Designing a minibinder for a DUF427 protein

The target is a DUF427 domain-containing protein from Rhodobacterales.

Target sequence: MDHAITLRKAGGTWTLRAGGAVLAESTTALELTEKNAPPQIYFPCRDVAMALLEPSNHTSHCDHKGTAHYFSIITKSTKLANVASGYANPTEALAAIKDHVTFQTSDQVTVERI

Starting binder sequence: MSELERLIRRVLLENAKDAYKYFNPPGPEEIERQVDEAYDYVEGLSPEELEERFPKRLERILR

Structure prediction before any mutation:
Amino acid sequence: MDHAITLRKAGGTWTLRAGGAVLAESTTALELTEKNAPPQIYFPCRDVAMALLEPSNHTSHCDHKGTAHYFSIITKSTKLANVASGYANPTEALAAIKDHVTFQTSDQVTVERI
Amino acid sequence: MSELERLIRRVLLENAKDAYKYFNPPGPEEIERQVDEAYDYVEGLSPEELEERFPKRLERILR
Repeated sequence: MDHAITLRKAGGTWTLRAGGAVLAESTTALELTEKNAPPQIYFPCRDVAMALLEPSNHTSHCDHKGTAHYFSIITKSTKLANVASGYANPTEALAAIKDHVTFQTSDQVTVERI
Repeated sequence: MSELERLIRRVLLENAKDAYKYFNPPGPEEIERQVDEAYDYVEGLSPEELEERFPKRLERILR
């Protein structure tokens, strides 16, 4: 069965910029692609400024991925609510995203390859 | 190390530990590196700004 989700090494060096500062940089990020959605870049936690992430009580669930736990990003100017998320127990098909975090892009949050 | 720097680093250390509650935490040297990097980022925030960003952590530590 095609789950319409693919996961691959993203390749190159990827950054997460939030509130004007680079808060994650990785050469080992993963790219998750779903049909009819933009790709999501998953950063290994060790490449993320985890001390600036605050867990929230927000969760979401996808039968194909698992339960996502959400984090706000603390920046110098503000706290960006529920921008970051990750899976404590991803499904077997997506086991590689365990201990990775992805970020919702916006005017204040940019994920790009450099 | 100044007393304010110790306070900020303690706040950041506690936040990092909490952020890792859903993930496999790295060893203590890696957490220390992440705290150092976060300290460099937040260095220069006023006590009021720190309270806005880390209200629960600062309240507990300042008591």

All structures and binding outcomes here are computational predictions, and none has been measured.

What does N24→S + Q34→H do, given that the binder's loop residue N24 hydrogen-bonds to target D99, while Q34, in helix 2, bonds to the backbone of target C45 and R46 and rests on M50? The design ranks about the same, so the starting binder remains the current lead. Serine keeps the bonds to D99. Histidine lies against target R46 and M50 and bonds to the backbone of V48, which may make up for the glutamine's lost bonds.

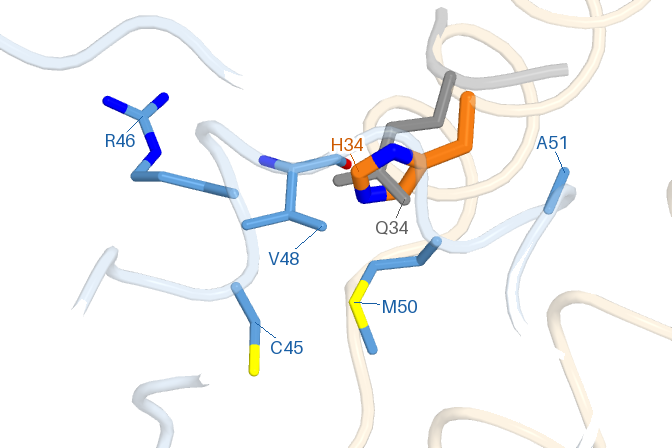
Binder Q34→H, with the old side chain in gray, the new one in orange, and target C45, R46, V48, M50 and A51 in blue. In every panel, a dashed line is a polar contact in that particular model; a bond that most other predictions lack is treated as absent in the text.

Does D18→E matter, lengthening a helix 1 side chain that leans on target P55? Predicted binding is essentially unchanged, and the mutation is not kept. Glutamate offers the same charge and still meets P55, which probably makes the two interchangeable.

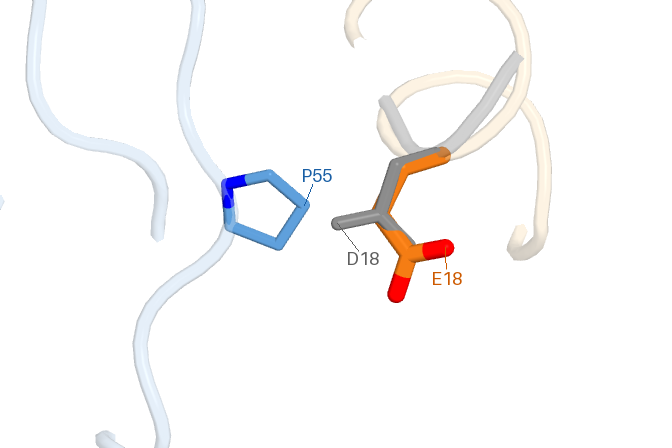
Binder D18→E beside target P55.

How does E30→V + Y41→V fare in helix 2, where E30 only grazes target R46, while Y41 spreads over target A21, L23, L52, T75 and K76 and hydrogen-bonds to K76? The pair is predicted to strengthen binding and becomes the current lead. V30 settles against R46, V41 keeps A21 and L52, and the backbone of binder E43 now bonds to target K76. Valine may suit both the arginine's nonpolar stem and the patch around L52, but neither mutation is tested alone.

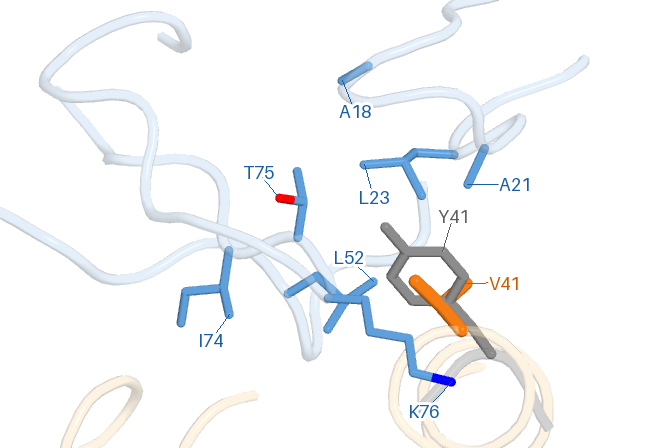
Binder Y41→V among target residues including A21, L23, L52, T75 and K76.

What follows from R53→N in helix 3, where the arginine lies along target I74, S77 and T78 and hydrogen-bonds to T75, K76, S77 and K79? It ranks worse than the current lead and is dropped. Asparagine only brushes target T75 and K76, and is probably too short to reach the loop backbone that arginine engages.

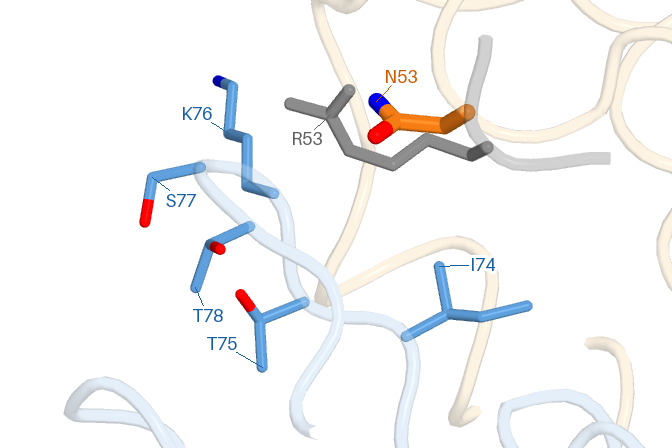
Binder R53→N beside target I74 through T78.

What about L12→K, at a helix 1 leucine that sits against target A51? This is predicted to weaken binding greatly, so leucine stays. Lysine hardly meets A51, and several contacts elsewhere disappear, including the bond from binder E43 to target K76. A charge is likely to be costly in this nonpolar spot.

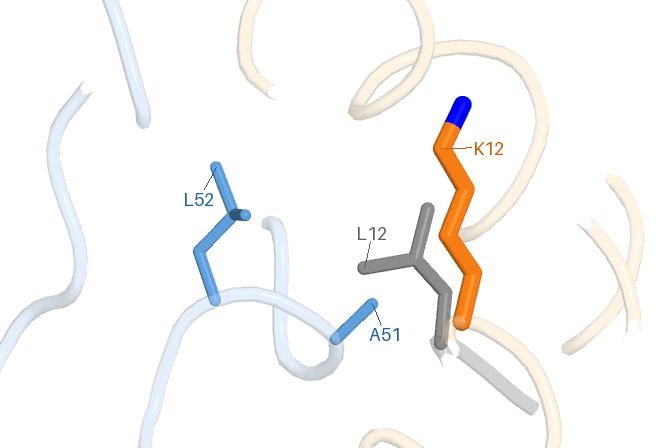
Binder L12→K near target A51 and L52.

And if the same leucine over target A51 undergoes L12→I? The ranking hardly moves, and the current lead stands. Isoleucine also makes little contact with A51, which suggests that hydrophobic bulk matters more here than that particular contact.

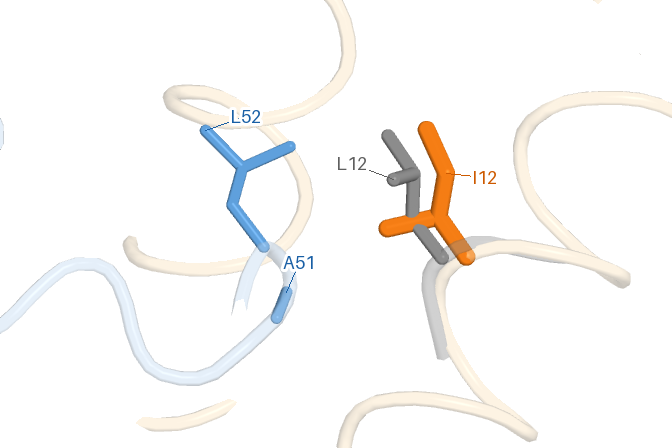
Binder L12→I near target A51 and L52.

What happens with N24→S + Q34→D, when N24 bonds to target D99, and Q34 touches target M50 and bonds to the backbone of C45, R46 and V48? The design ranks about level with the current lead and is not adopted. Serine again holds D99, but aspartate loses the glutamine's bonds, and binder Y20 lets go of target C45. The contacts do not explain why these losses cost so little.

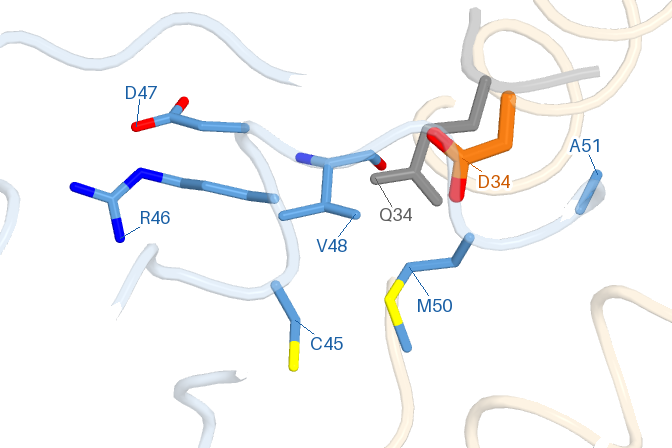
Binder Q34→D with target C45 through V48, M50 and A51.

How does D18→R + A38→V compare, replacing the aspartate on target P55 and a helix 2 alanine on target L52? It ranks worse and is set aside. Arginine still meets P55 and valine touches target A49 and L52, but binder V30 and V41 lose target R46 and A21, respectively. Extra bulk at position 38 may nudge helix 2 away, though the arginine could also contribute.

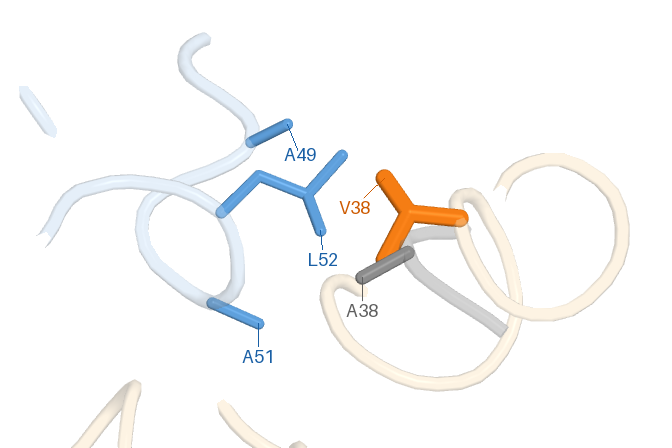
Binder A38→V beside target A49, A51 and L52.

What comes of R6→E + N24→G, changing a helix 1 residue with no lasting target contact along with the asparagine bonded to target D99? Predicted binding stays much as it was, and neither mutation is kept. Glycine retains the bond to D99 through its own backbone, so the side chain at position 24 appears dispensable.

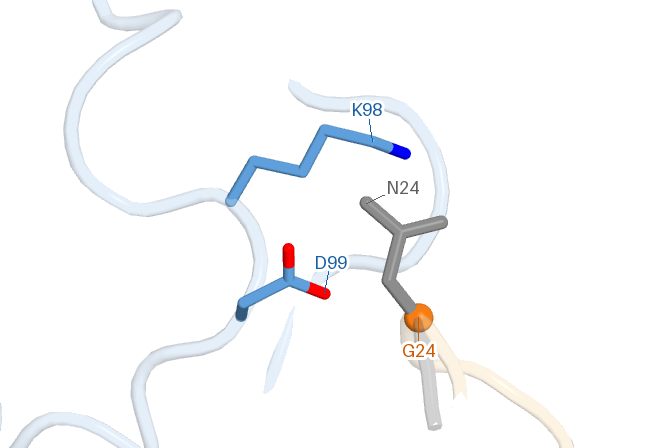
Binder N24→G beside target K98 and D99.

Does K21→I make a difference in helix 1, where the lysine rests on target P55? There is no appreciable change in rank, and lysine stays. Isoleucine finds no stable partner, and binder D18 also leaves P55, suggesting that this edge of the interface contributes little.

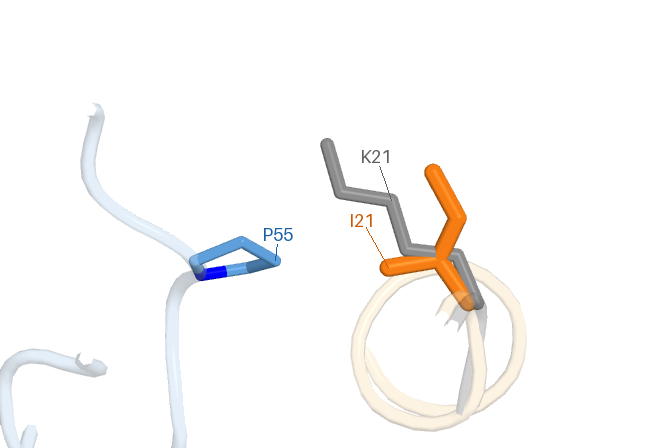
Binder K21→I near target P55.

What is the effect of E5→D, at a helix 1 position with no lasting target contact? It ranks better and is carried into the current lead. Aspartate has no stable partner either, but binder R57 gains a salt bridge to target E54, binder N15 also meets E54, and binder A38 reaches target A51. The effect may be indirect, since contacts at position 5 do not explain it.

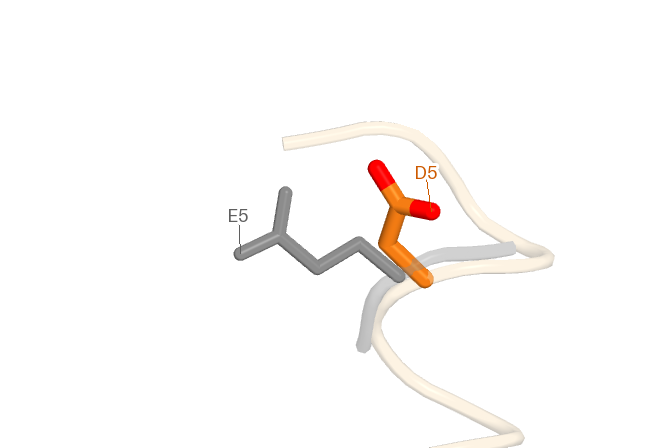
Binder E5→D, with no target residue close enough to be drawn.

Where does D18→I + Q34→L rank, given that D18 touches target P55 and Q34 bonds to the backbone of target C45, R46 and V48? It ranks far worse and is discarded. Isoleucine keeps P55, but leucine's side chain cannot hydrogen-bond and only skims target V48 and A51. Leaving that polar backbone unpartnered is a plausible cause, although the two mutations are not separated.

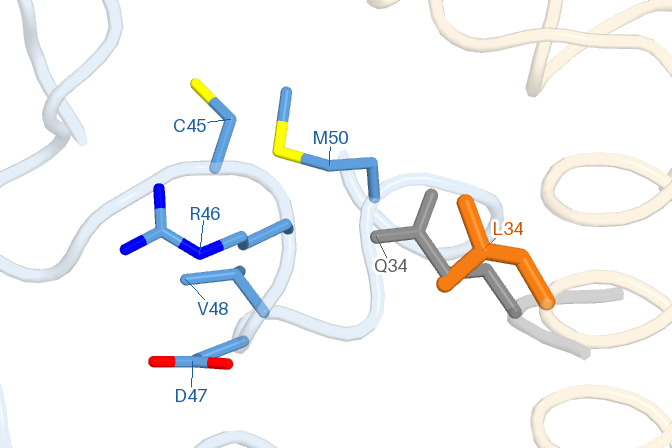
Binder Q34→L with target C45 through V48 and M50.

What does K21→R + A38→K bring, with K21 on target P55 and A38 tucked against target A51 and L52? Binding is predicted to weaken sharply, and the current lead holds. Arginine keeps P55, while the new lysine shifts to target A49 and the backbone of V22. Binder V30 and R33 lose target R46, and binder Q34 loses its bond to target C45. Crowding at position 38 again seems likely, though it is not tested alone.

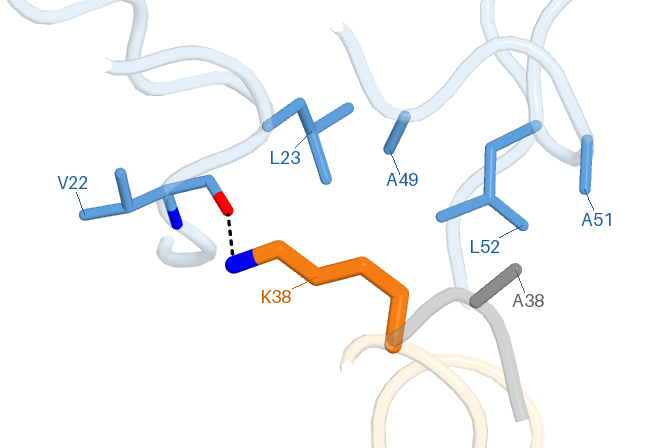
Binder A38→K among target V22, L23, A49, A51 and L52.

How does R53→V turn out, when the arginine now lies on target I74 and T78 and bonds to K76, S77 and K79? The design ranks far worse, so arginine is retained. Valine keeps only I74, and the salt bridge from binder R57 to target E54 goes too. As with asparagine, the likely problem is too little reach to bond with the target loop.

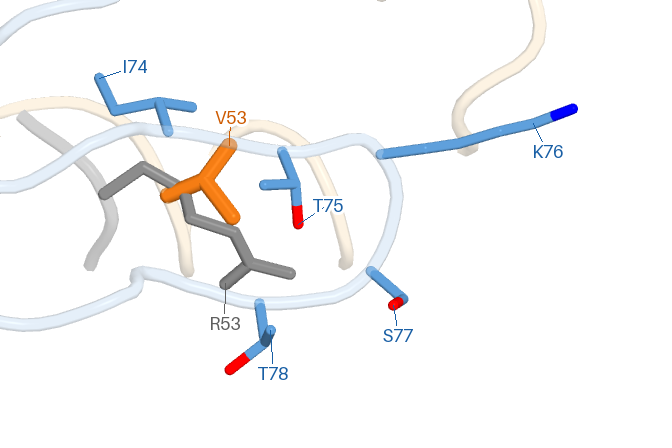
Binder R53→V beside target I74 through T78.

What does N24→S do by itself, at the loop position bonded to target D99? It leaves predicted binding about the same and is not taken up. Serine bonds to D99 through both backbone and side chain, so asparagine's extra packing seems to add little.

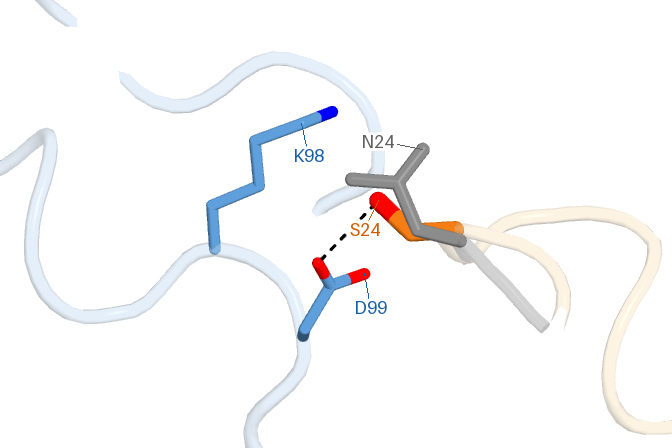
Binder N24→S beside target K98 and D99.

And Q34→D by itself, replacing the glutamine that touches target M50 and bonds to the backbone of C45, R46 and V48? This is predicted to weaken binding, and glutamine stays. Aspartate cannot donate hydrogen bonds to backbone carbonyls and makes only glancing contact, and the binder's contacts with target E54 also vanish. The same mutation was tolerated alongside N24→S before those E54 contacts appeared, so its cost may depend on the rest of the binder.

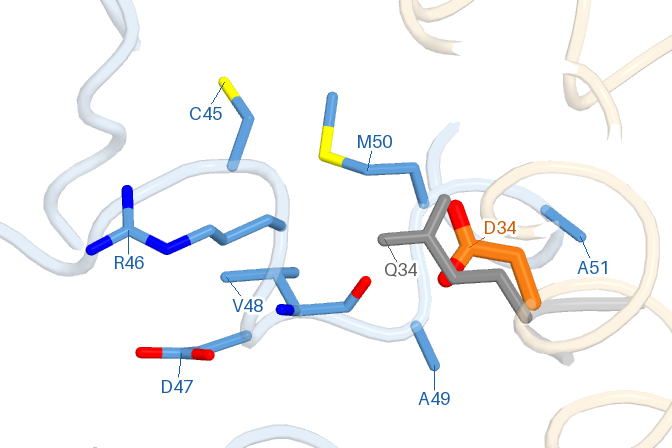
Binder Q34→D with target C45 through A51.

What about E43→P, at a loop residue whose backbone hydrogen-bonds to target K76? It ranks far worse and is left behind. Proline scarcely contacts K76, and the contacts with target E54 are lost. Proline has no amide hydrogen to donate and restricts the backbone, either of which could upset this loop.

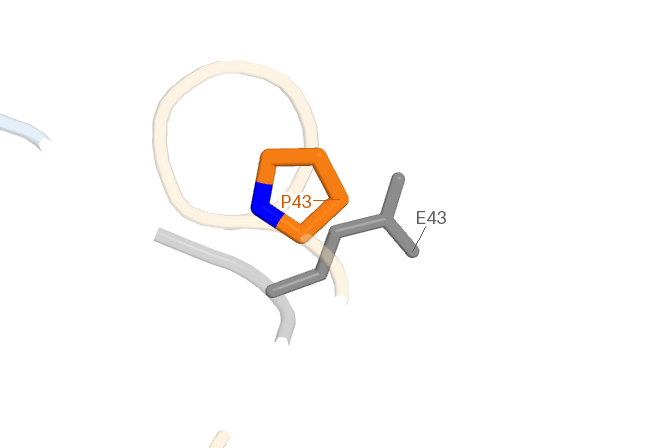
Binder E43→P, with no target residue near enough to be drawn.

How does L12→G + E52→A do, where L12 rests on target A51 and E52, in helix 3, only grazes target K79? A large weakening of binding is predicted, and neither mutation is kept. Glycine hardly reaches A51, alanine has no stable partner, and binder N15 loses its bond to target L53. Lost hydrophobic bulk and a more flexible helix 1 are likely causes, though a share for E52→A cannot be excluded.

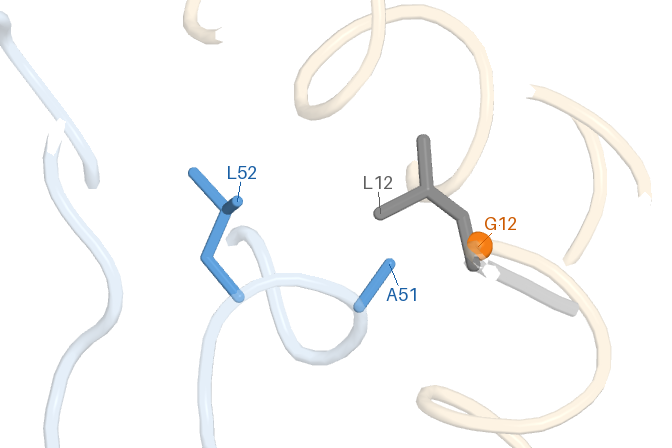
Binder L12→G near target A51 and L52.

What results from F23→D, at a loop phenylalanine nestled among target C45, M50, F71, G86, D99 and V101? The design ranks worse, and the current lead stays. Aspartate touches only C45 and D99, placing its negative charge beside that of D99. It probably suffers both from that repulsion and from leaving a mostly hydrophobic pocket unfilled.

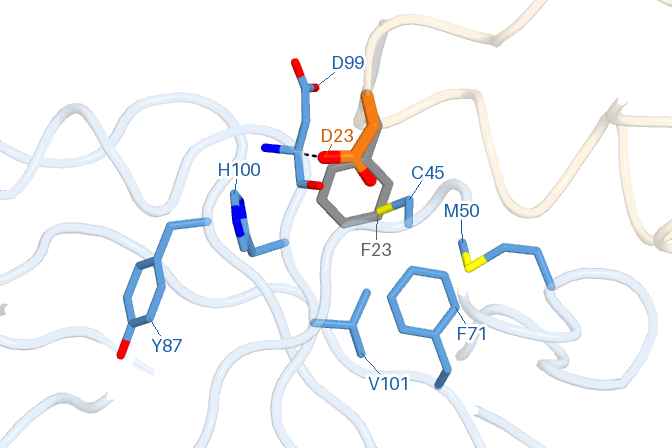
Binder F23→D among target residues including C45, M50, F71, D99 and V101.

Which design is best overall? It carries E5→D + E30→V + Y41→V, ranks better than the starting binder, and has a confidently predicted interface.

Final binder sequence: MSELDRLIRRVLLENAKDAYKYFNPPGPEVIERQVDEAYDVVEGLSPEELEERFPKRLERILR

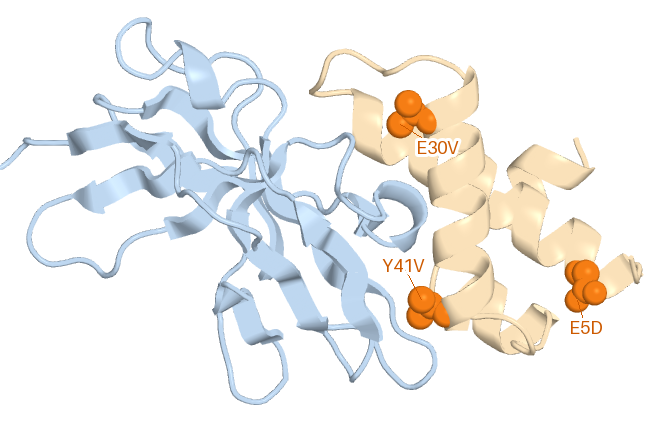
The final complex, with the target in pale blue, the binder in pale orange, and the side chains from E5→D + E30→V + Y41→V as orange spheres.

What does this target want from a binder? The predictions favor nonpolar cover around the target's M50, A51 and L52. On the binder, that means leucine or isoleucine at position 12, phenylalanine at 23 in the pocket lined by target M50, F71 and V101, and probably a small alanine at 38. They also favor hydrogen bonds to the target's loops: from a long arginine at binder position 53, from the backbone at 43, and from glutamine at 34, where histidine seems tolerated. Valines at 30 and 41 are favored as a pair, as is aspartate at 5 for less clear reasons, while positions 6, 18, 21 and 24 accept at least some changes.

The predictions disfavor lysine and probably glycine at binder position 12, aspartate at 23, proline at 43 and short side chains at 53. Aspartate at 34 is disfavored in the final sequence, and paired mutations also argue, less firmly, against leucine at 34 and larger residues at 38.